Nanobody edits against a Porticoccus aldolase

The target is 2,4-dihydroxyhept-2-ene-1,7-dioic acid aldolase from Porticoccus, possibly just one domain of it.

Target sequence: MILAGIFINRLKVKQLNNMTTEAIVKTEFGALYLKKLCRHFAHKIPATISGSQGRIEFPFGPCRINVNDEQMHLHIEVDDAAEMDRAEQVVAEHLIRMANKDEPTVKWIRNNPALENTAI

Starting nanobody, numbered sequentially rather than by an antibody scheme: QVQLQESGGGLVQAGGSLRLSCAASGSTFSGNMVTWYRQAPGKQREWVATMWGGSKTMYASSVEGRFTLSRDNAKNTVYLQMNSLKPEDTAVYYCNLDKHAEDYWGQGTQVTVSS

Structure prediction before any mutation:
């Protein structure tokens, strides 16, 4: 019996080394801001909303947005580490510009292989 | 102040080519999203293509493989090369710059594709 499929998947994940960044944005208005962000970008690039979730297909990679009554979770994956600064800036600038009900702050936490491996 | 000027439109036979230009003053395209849209009479504005960072691009499915975005930094200009044109590509084409979450628009350039 060959488990090559499982073994190959583990190697592909390590070789691809996806660059990610995340932010937890405290706000009561996450649903409103999700709609504003996705509608703005849908005129420029593919973007979708499904319930409390959104996805924007930026040329540098996808941005996923999940909201609840207390916060927005922003997740960006870039296909090139050189895109990370610009990706974070674009998403945060647009969110802050559209945030008309409060003044949310965006603090990005980039994935770090060491931090991911030590997750408790 | 940021100003965009489109040019390069005109009348062309189906199967032909045109290159549209979007020249910027008061800003550069670097670090920002540049998007081409088109609008045919009586229709909603349609997304055509988006450029990010000078080398990353996305295209609407209706134009992918026929249209190509490029830029010339020395001329502060973004180009839309349109090949294999079809009558359904007839529209006014607009250039948009999204800079610091502000949209800047050009006046548009007419493209007419005759059969």
């Amino acid at each position: 019996m060959i488990l090559a499929g499982i073994f190959i998947n583990r190697l592909k994940v390590k070789q691809l080394n996806n660059m990610t960044t995340e932010a937890i944005v405290k706000t009561e208005f996450g649903a409103l801001y999700l709609k504003k962000l996705c509608r703005h970008f849908a005129h420029k690039i593919p973007a979708t909303i499904s319930g409390s979730q959104g996805r924007i297909e930026f040329p540098f990679g996808p941005c996923r947005i999940n909201v609840n009554d207390e916060q927005m979770h922003l997740h960006i994956e870039v296909d090139d580490a050189a895109e990370m600064d610009r990706a974070e800036q674009v998403v945060a600038e647009h969110l802050i510009r559209m945030a008309n009900k409060d003044e949310p702050t965006v603090k990005w936490i980039r994935n770090n292989p060491a931090l991911e491996n030590t997750a408790i | 102040q940021v100003q965009l000027q489109e040019s390069g439109g005109g009348l062309v036979q189906a199967g032909g080519s045109l290159r549209l230009s979007c020249a910027a003053s008061g800003s550069t395209f670097s670090g920002n999203m540049v998007t081409w849209y088109r609008q045919a009479p009586g229709k909603q504005r349609e997304w055509v293509a988006t450029m990010w960072g000078g080398s990353k691009t996305m295209y609407a499915s209706s134009v992918e493989g026929r249209f190509t975005l490029s830029r010339d930094n020395a001329k502060n200009t973004v180009y839309l090369q349109m090949n294999s044109l079809k009558p359904e590509d007839t529209a006014v084409y607009y250039c948009n710059l999204d800079k610091h979450a502000e949209d800047y628009w050009g006046q548009g350039t007419q493209v007419t594709v005759s059969s």

All structures and binding effects here are computed predictions; nothing has been measured.

Mutant 1. First up is p.Gly31Leu with p.Asp98Asn, and the predicted call is reduced binding. In the starting design, our baseline, CDR1 residue Gly31 only grazes target Arg86, while Asp98 in CDR3 hydrogen-bonds to target His40 and His94 and rests against Lys44. The mutant cannot be placed reliably on the target. Losing a negative charge beside a lysine is a plausible cause, though the leucine could also contribute.

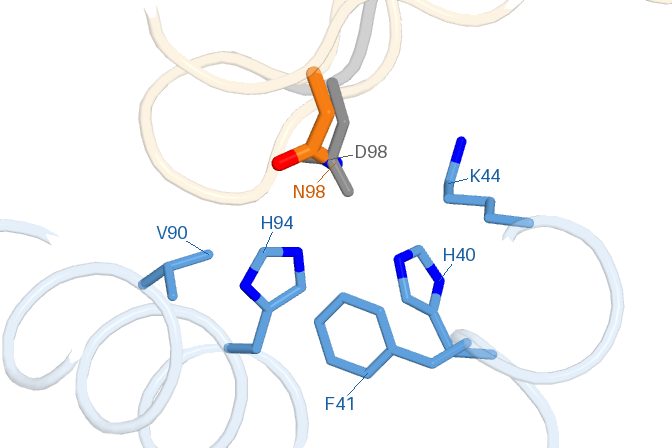
The p.Asp98Asn edit near target His40, Lys44 and His94, with the old side chain gray, the new one orange and target residues blue. These views use one predicted model apiece and draw its polar contacts as dashes; the discussion ignores those that don't recur across predictions.

Mutant 2. The binder with p.Thr35His and p.Gly53Glu is expected to underperform the baseline. Thr35 in CDR1 brushes target Lys44, and Gly53 in CDR2 has no consistent partner. No dependable binding mode emerges, and such sparse contacts don't tell us why.

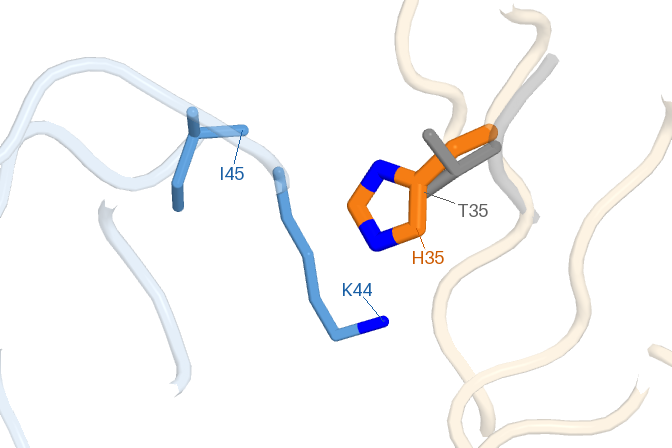
The p.Thr35His edit with target Lys44 and Ile45.

Mutant 3. Together, p.His100Arg and p.Glu102Ile stabilize the modelled complex and become the new baseline. Both sit in CDR3. His100 hydrogen-bonds to target Glu93, whereas arginine only skims Glu93 and Arg97. Isoleucine keeps Glu102's packing against target Arg97 but gives up its salt bridge. Binder Asp98 gains packing against target His94, but with polar bonds lost, the contacts don't readily explain the improvement.

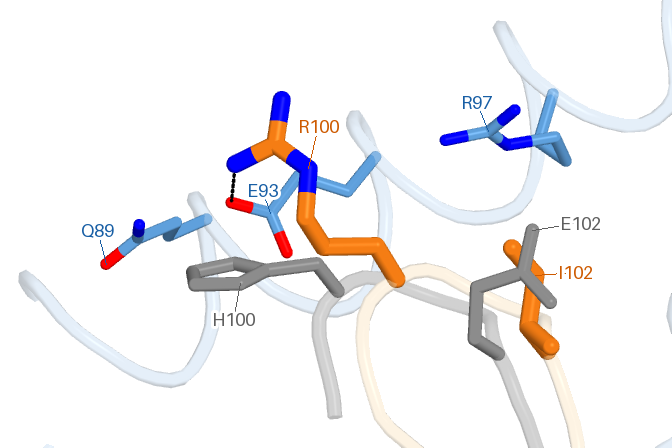
The p.His100Arg and p.Glu102Ile edits with target Gln89, Glu93 and Arg97.

Mutant 4. With p.Thr50Leu and p.Ala101Tyr, binding is expected to increase greatly, so both edits carry forward. In CDR3, Ala101 reaches only target His94 and Arg97. Tyrosine also covers Lys36, His40 and Met98, and its backbone hydrogen-bonds to His94. A broad ring suits this helical surface, where it can lie against histidines and the greasy stretches of long side chains. In CDR2, position 50 trades a hydrogen bond to the target Lys44 backbone and contact with Ile45 for packing on Lys44. Binder Asp98 gains packing on target His40, while binder Tyr37 and Met58 lose some of theirs. Tyrosine looks like the main contributor, but the edits are not separated.

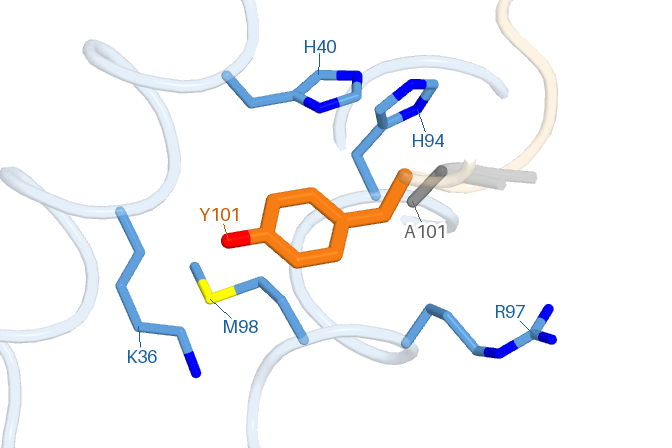
The p.Ala101Tyr edit among target Lys36, His40, His94, Arg97 and Met98.

Mutant 5. Next come p.Arg100Met and p.Tyr101Asp, with a prediction of sharply reduced binding. In the baseline, Arg100 lies against target Glu93 and Tyr101 spans the patch around His94. The mutant has no trustworthy placement. Aspartate is short and costly to strip of water, so it is probably a poor substitute for the ring, and methionine also removes a positive charge near Glu93.

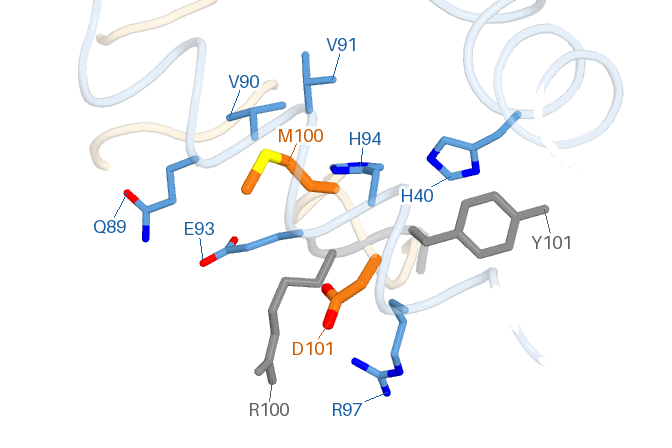
The p.Tyr101Asp and p.Arg100Met edits laid onto the baseline pose, near target His40, Glu93, His94 and Arg97.

Mutant 6. The binder carrying p.Lys99His and p.Tyr101His falls far short of the baseline in the prediction. Position 99 in CDR3 loses its faint touch on target His94. His101 keeps most of tyrosine's partners but misses target Lys36, and binder Arg100 comes off target Glu93. A new hydrogen bond from binder Tyr37 to target His43 and a salt bridge from Asp98 to target Lys44 don't compensate. Perhaps a smaller, more polar ring covers the patch less well.

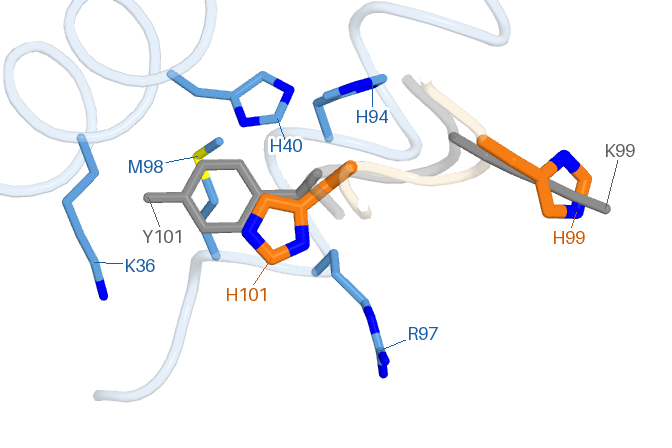
The p.Tyr101His and p.Lys99His edits with target Lys36, His40, His94, Arg97 and Met98.

Mutant 7. Combining p.Asp98Leu with p.Tyr101Asp strongly destabilizes the predicted complex, leaving no credible binding mode. Leucine's side chain cannot make Asp98's hydrogen bonds to target His40 and His94, and aspartate cannot match Tyr101's coverage of those same histidines. Either loss might be enough.

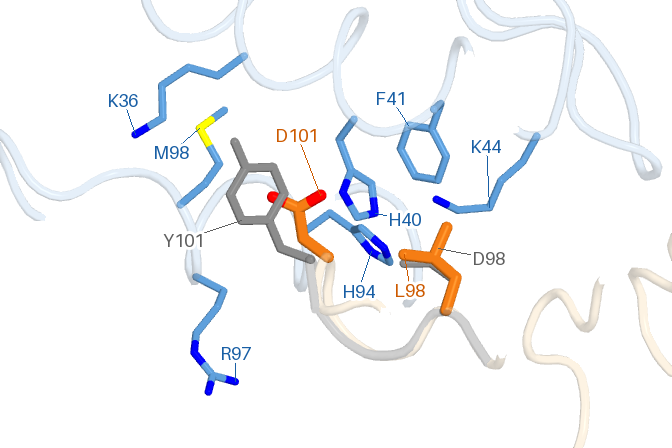
The p.Tyr101Asp and p.Asp98Leu edits superposed on the baseline pose, around target His40, Lys44, His94 and Arg97.

Mutant 8. For p.Asp98Asn plus p.Arg100Tyr, binding is expected to drop steeply. The baseline holds the target histidines through Asp98 and touches Glu93 through Arg100, while the mutant's position is uncertain. Asparagine is nearly aspartate's shape, so this result and mutant 1 hint that the charge matters, though each has another edit.

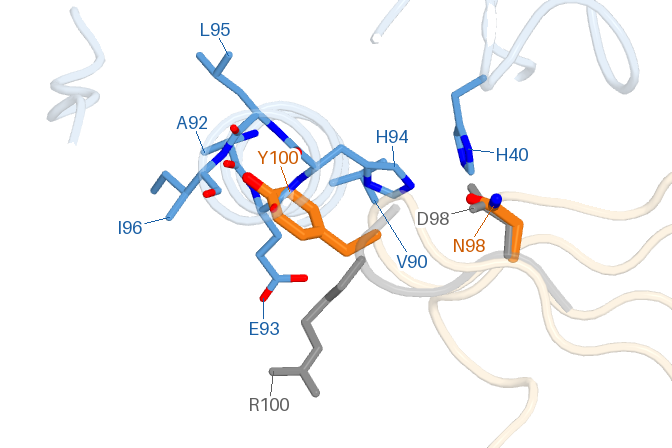
The p.Asp98Asn and p.Arg100Tyr edits overlaid on the baseline pose, near target His40, Glu93 and His94.

Mutant 9. Now take p.Phe29Leu with p.Ser55Thr. The predicted call is enhanced binding, making this the baseline. Neither position, in CDR1 and CDR2 respectively, holds a lasting target contact before or after. Elsewhere, binder Asp98 gains a salt bridge to target Lys44, and binder Met33 loses contact with target Phe41. A subtle change in loop shape is possible, but there is no direct explanation.

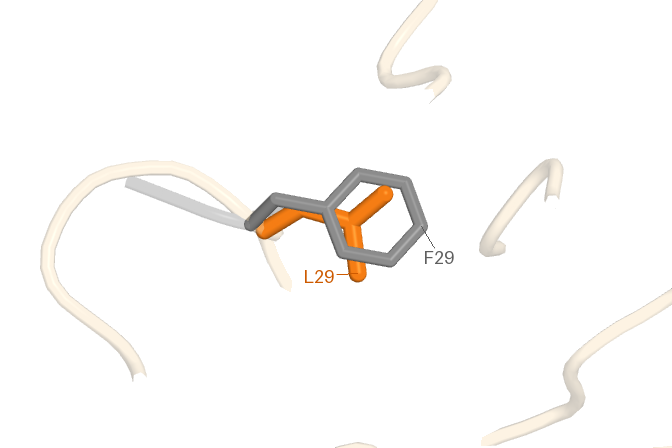
The p.Phe29Leu edit, with no target residue near enough to draw.

Mutant 10. The binder with p.Leu50Thr and p.Tyr101Ala is predicted to trail the baseline badly. This undoes mutant 4. Thr50 recovers its bond to the target Lys44 backbone and its contact with Ile45, and binder Met58 and Asn96 pick up contacts too. Ala101, however, keeps only target His94 and Arg97, losing Lys36, His40, Met98 and the backbone hydrogen bonds. Binder Asp98 also loses its salt bridge and its packing on target His40. The tyrosine may therefore help seat Asp98 as well as cover surface.

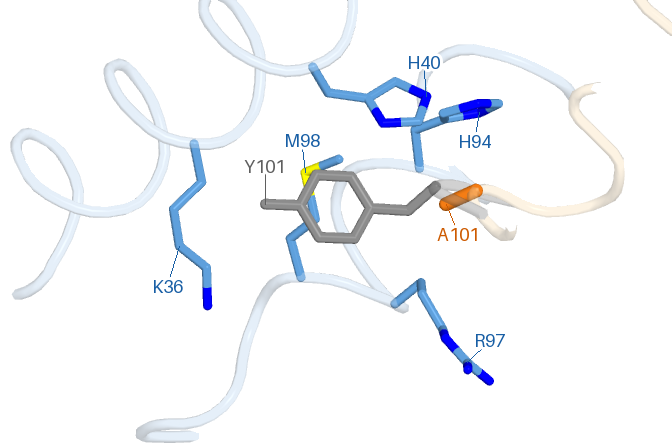
The p.Tyr101Ala edit with target Lys36, His40, His94, Arg97 and Met98.

Mutant 11. The pair p.Lys56Arg and p.Ile102Leu greatly destabilizes the computed complex, and no convincing placement remains. Lys56 in CDR2 lies along target Pro59, Phe60 and Glu83 and forms a salt bridge with Asp79, while Ile102 just brushes target His40 and Arg97. Arginine keeps the charge, but its wide, flat tip may fit poorly there. That is a guess, since both edits are conservative.

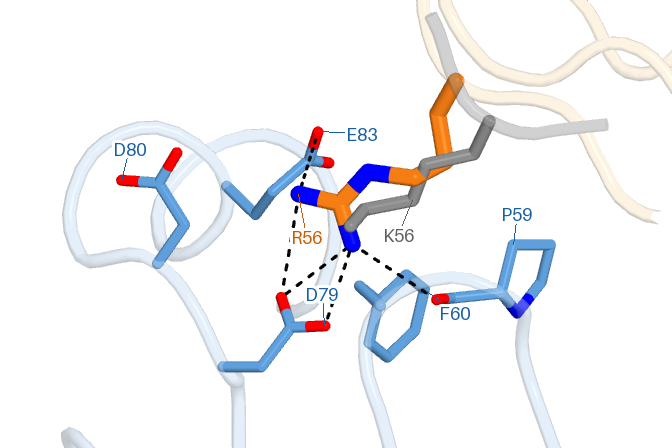
The p.Lys56Arg edit beside target Pro59, Phe60, Asp79 and Glu83.

Mutant 12. Given p.Asp98Glu and p.Arg100Asn, binding is expected to decrease substantially. Baseline Arg100 rests on target Glu93 and, despite the like charge, Arg97. Asp98 links target His40, His94 and Lys44. The mutant cannot be positioned with confidence. Glutamate keeps the charge but adds a carbon, so reach may matter too.

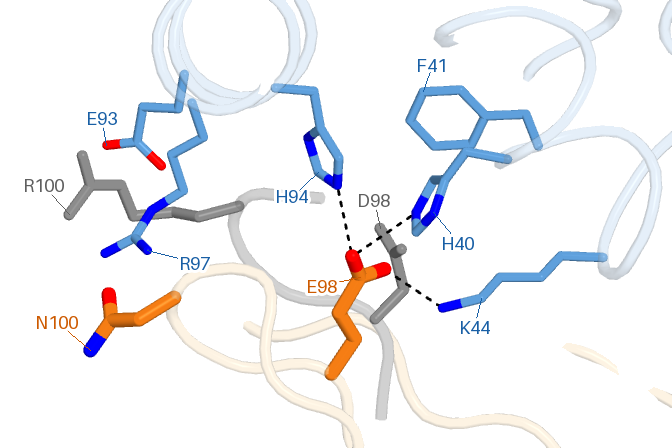
The p.Asp98Glu and p.Arg100Asn edits with target His40, Lys44, Glu93, His94 and Arg97.

Mutant 13. For p.Asp98Glu with p.Asp103Gly, the prediction is much weaker binding, with no reliable pose. Asp103 in CDR3 hydrogen-bonds to target His43 and joins Asp98 in pairing with Lys44. Removing one carboxylate and lengthening the other probably disrupts the acidic setting around that lysine.

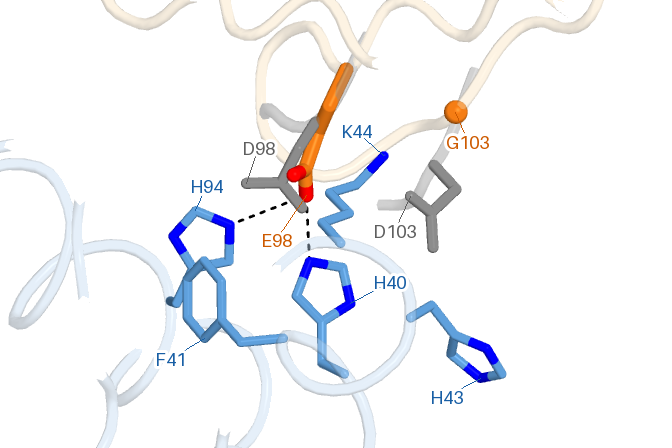
The p.Asp98Glu and p.Asp103Gly edits around target His40, His43, Lys44 and His94.

Mutant 14. The binder with p.Thr35Tyr and p.Leu50Tyr is modelled as far weaker than the baseline. Position 35 goes from grazing target Lys44 to packing against it, while position 50 leaves Lys44 for Ile45 and Pro59. Binder Met33 shifts off target Lys44 and Ile45 toward Phe41, and binder Lys56 gains a salt bridge to target Glu83. The added rings may crowd the area around Lys44, so new contacts need not mean a better fit.

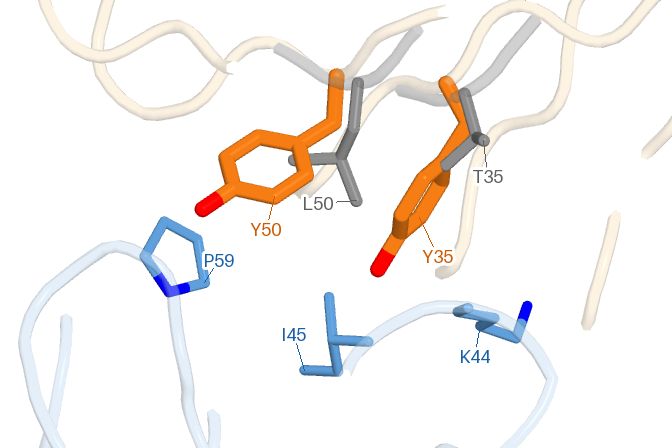
The p.Leu50Tyr and p.Thr35Tyr edits with target Lys44, Ile45 and Pro59.

Mutant 15. Introducing p.Met33Tyr and p.Asp98Tyr heavily destabilizes the predicted complex, and the binder docks differently. In the baseline, Met33 in CDR1 nestles against target Lys44, Ile45 and Phe58, and Asp98 bridges His40, Lys44 and His94. Tyr33 instead meets target His73 and His75, hydrogen-bonding to His73. Tyr98 lies against target Arg64 and His75 and bonds to Glu77. Presumably the original site cannot accommodate one or both rings.

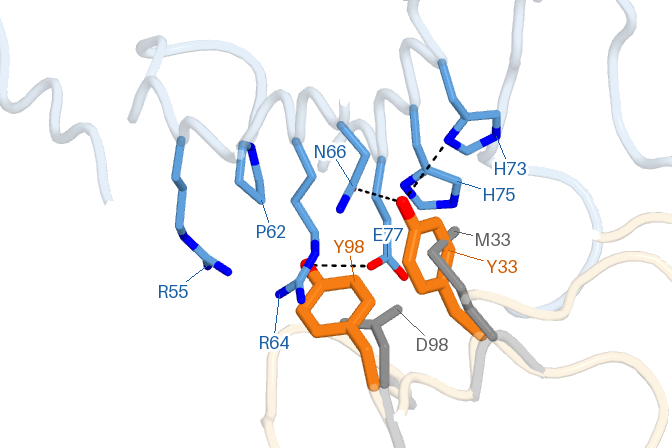
The p.Asp98Tyr and p.Met33Tyr edits, with the old binder laid onto the new pose, near target Arg64, His73, His75 and Glu77.

Mutant 16. With p.Asn32Tyr and p.Arg100Ser, binding is expected to stay about level, and the baseline stands. Position 32 in CDR1 loses a marginal contact with target Arg86. Ser100 hydrogen-bonds to target Glu93, replacing arginine's packing and removing the like charge beside Arg97. Those changes may cancel, which suggests arginine is not essential here.

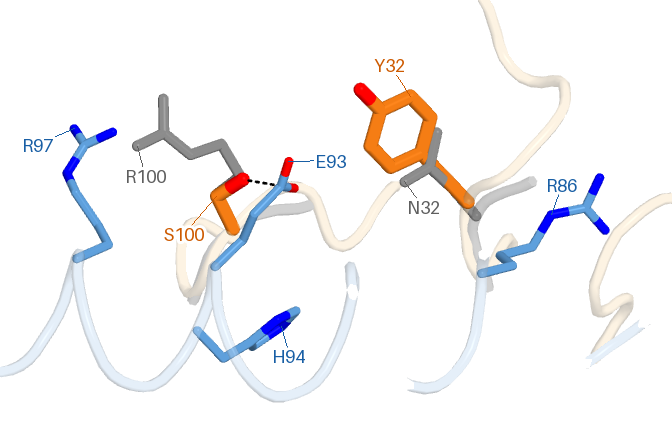
The p.Arg100Ser and p.Asn32Tyr edits with target Arg86, Glu93, His94 and Arg97.

Mutant 17. Then come p.Arg100Gln and p.Tyr101Leu, predicted to reduce binding severely. The baseline contacts running from target Glu93 across to Lys36 give way to an uncertain pose. Since position 100 tolerates serine, the leucine is the likelier cause. It is hydrophobic but lacks tyrosine's flat face and reach.

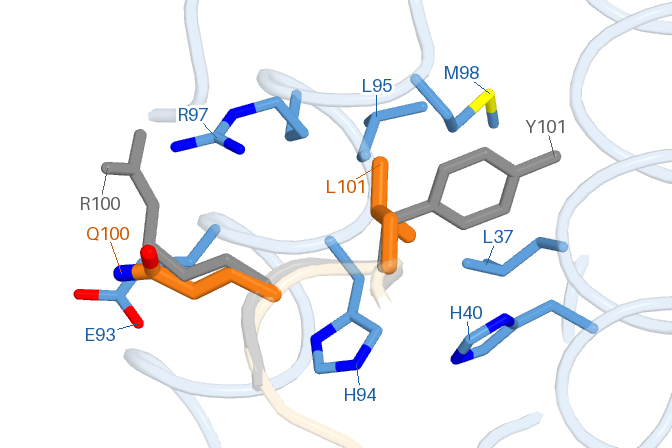
The p.Tyr101Leu and p.Arg100Gln edits placed on the baseline pose, near target His40, Glu93, His94, Arg97 and Met98.

Mutant 18. The binder with p.Asn96Arg and p.Asp103Gly is expected to do far worse than the baseline, and it finds no dependable placement. Asn96 in CDR3 lightly touches target Lys44, so arginine could put a positive charge beside that lysine. Glycine meanwhile removes Asp103's bonds to target Lys44 and His43. Both edits plausibly make the site less welcoming to the lysine.

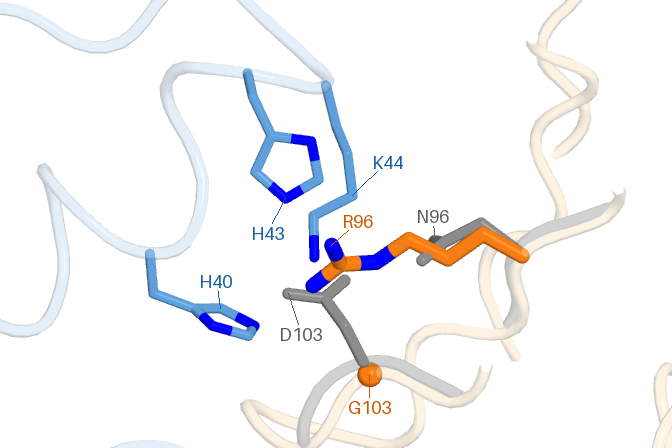
The p.Asn96Arg and p.Asp103Gly edits mapped onto the baseline pose, with target His40, His43 and Lys44.

The best design overall is mutant 9, carrying p.Phe29Leu, p.Thr50Leu, p.Ser55Thr, p.His100Arg, p.Ala101Tyr and p.Glu102Ile. It is predicted to bind far better than the start, with a confidently modelled interface.

Final sequence: QVQLQESGGGLVQAGGSLRLSCAASGSTLSGNMVTWYRQAPGKQREWVALMWGGTKTMYASSVEGRFTLSRDNAKNTVYLQMNSLKPEDTAVYYCNLDKRYIDYWGQGTQVTVSS

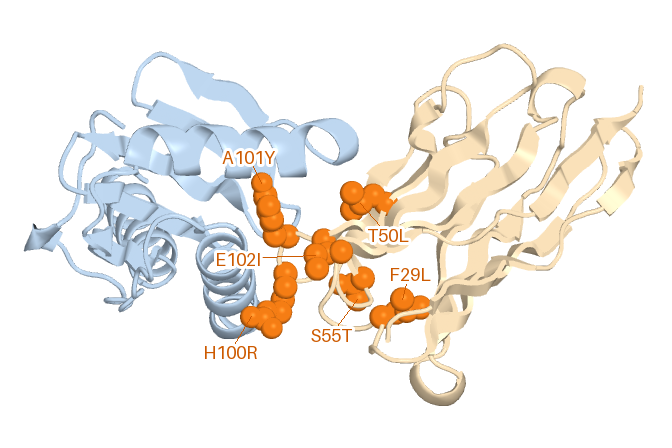
The whole final complex, with the target pale blue, the binder pale orange and side chains that differ from the start as orange spheres.

So what does this target want? Bearing in mind that every edit comes paired with another, the predictions favor tyrosine at binder position 101, spread across target Lys36, His40, His94, Arg97 and Met98. They also favor short acidic side chains at 98 and 103, which pair with target Lys44 and hydrogen-bond to the nearby histidines. Around that lysine, the favored design has medium-sized hydrophobic residues, Met33 and Leu50, while framework Tyr37 and Trp47 bond to the target backbone at His43 and Lys44.

In CDR2, Trp52 and Lys56 cover target Pro59 and Phe60 and bond to Glu83 and Asp79, respectively. Trp52, Tyr37 and Trp47 are never edited, so their case rests on contacts alone. Position 100 looks more permissive, with arginine or serine facing target Glu93.

The predictions argue against shrinking Tyr101, neutralizing or lengthening Asp98, and removing Asp103. They also suggest caution with bulky rings or positive charge around target Lys44, and with swapping binder Lys56 for arginine.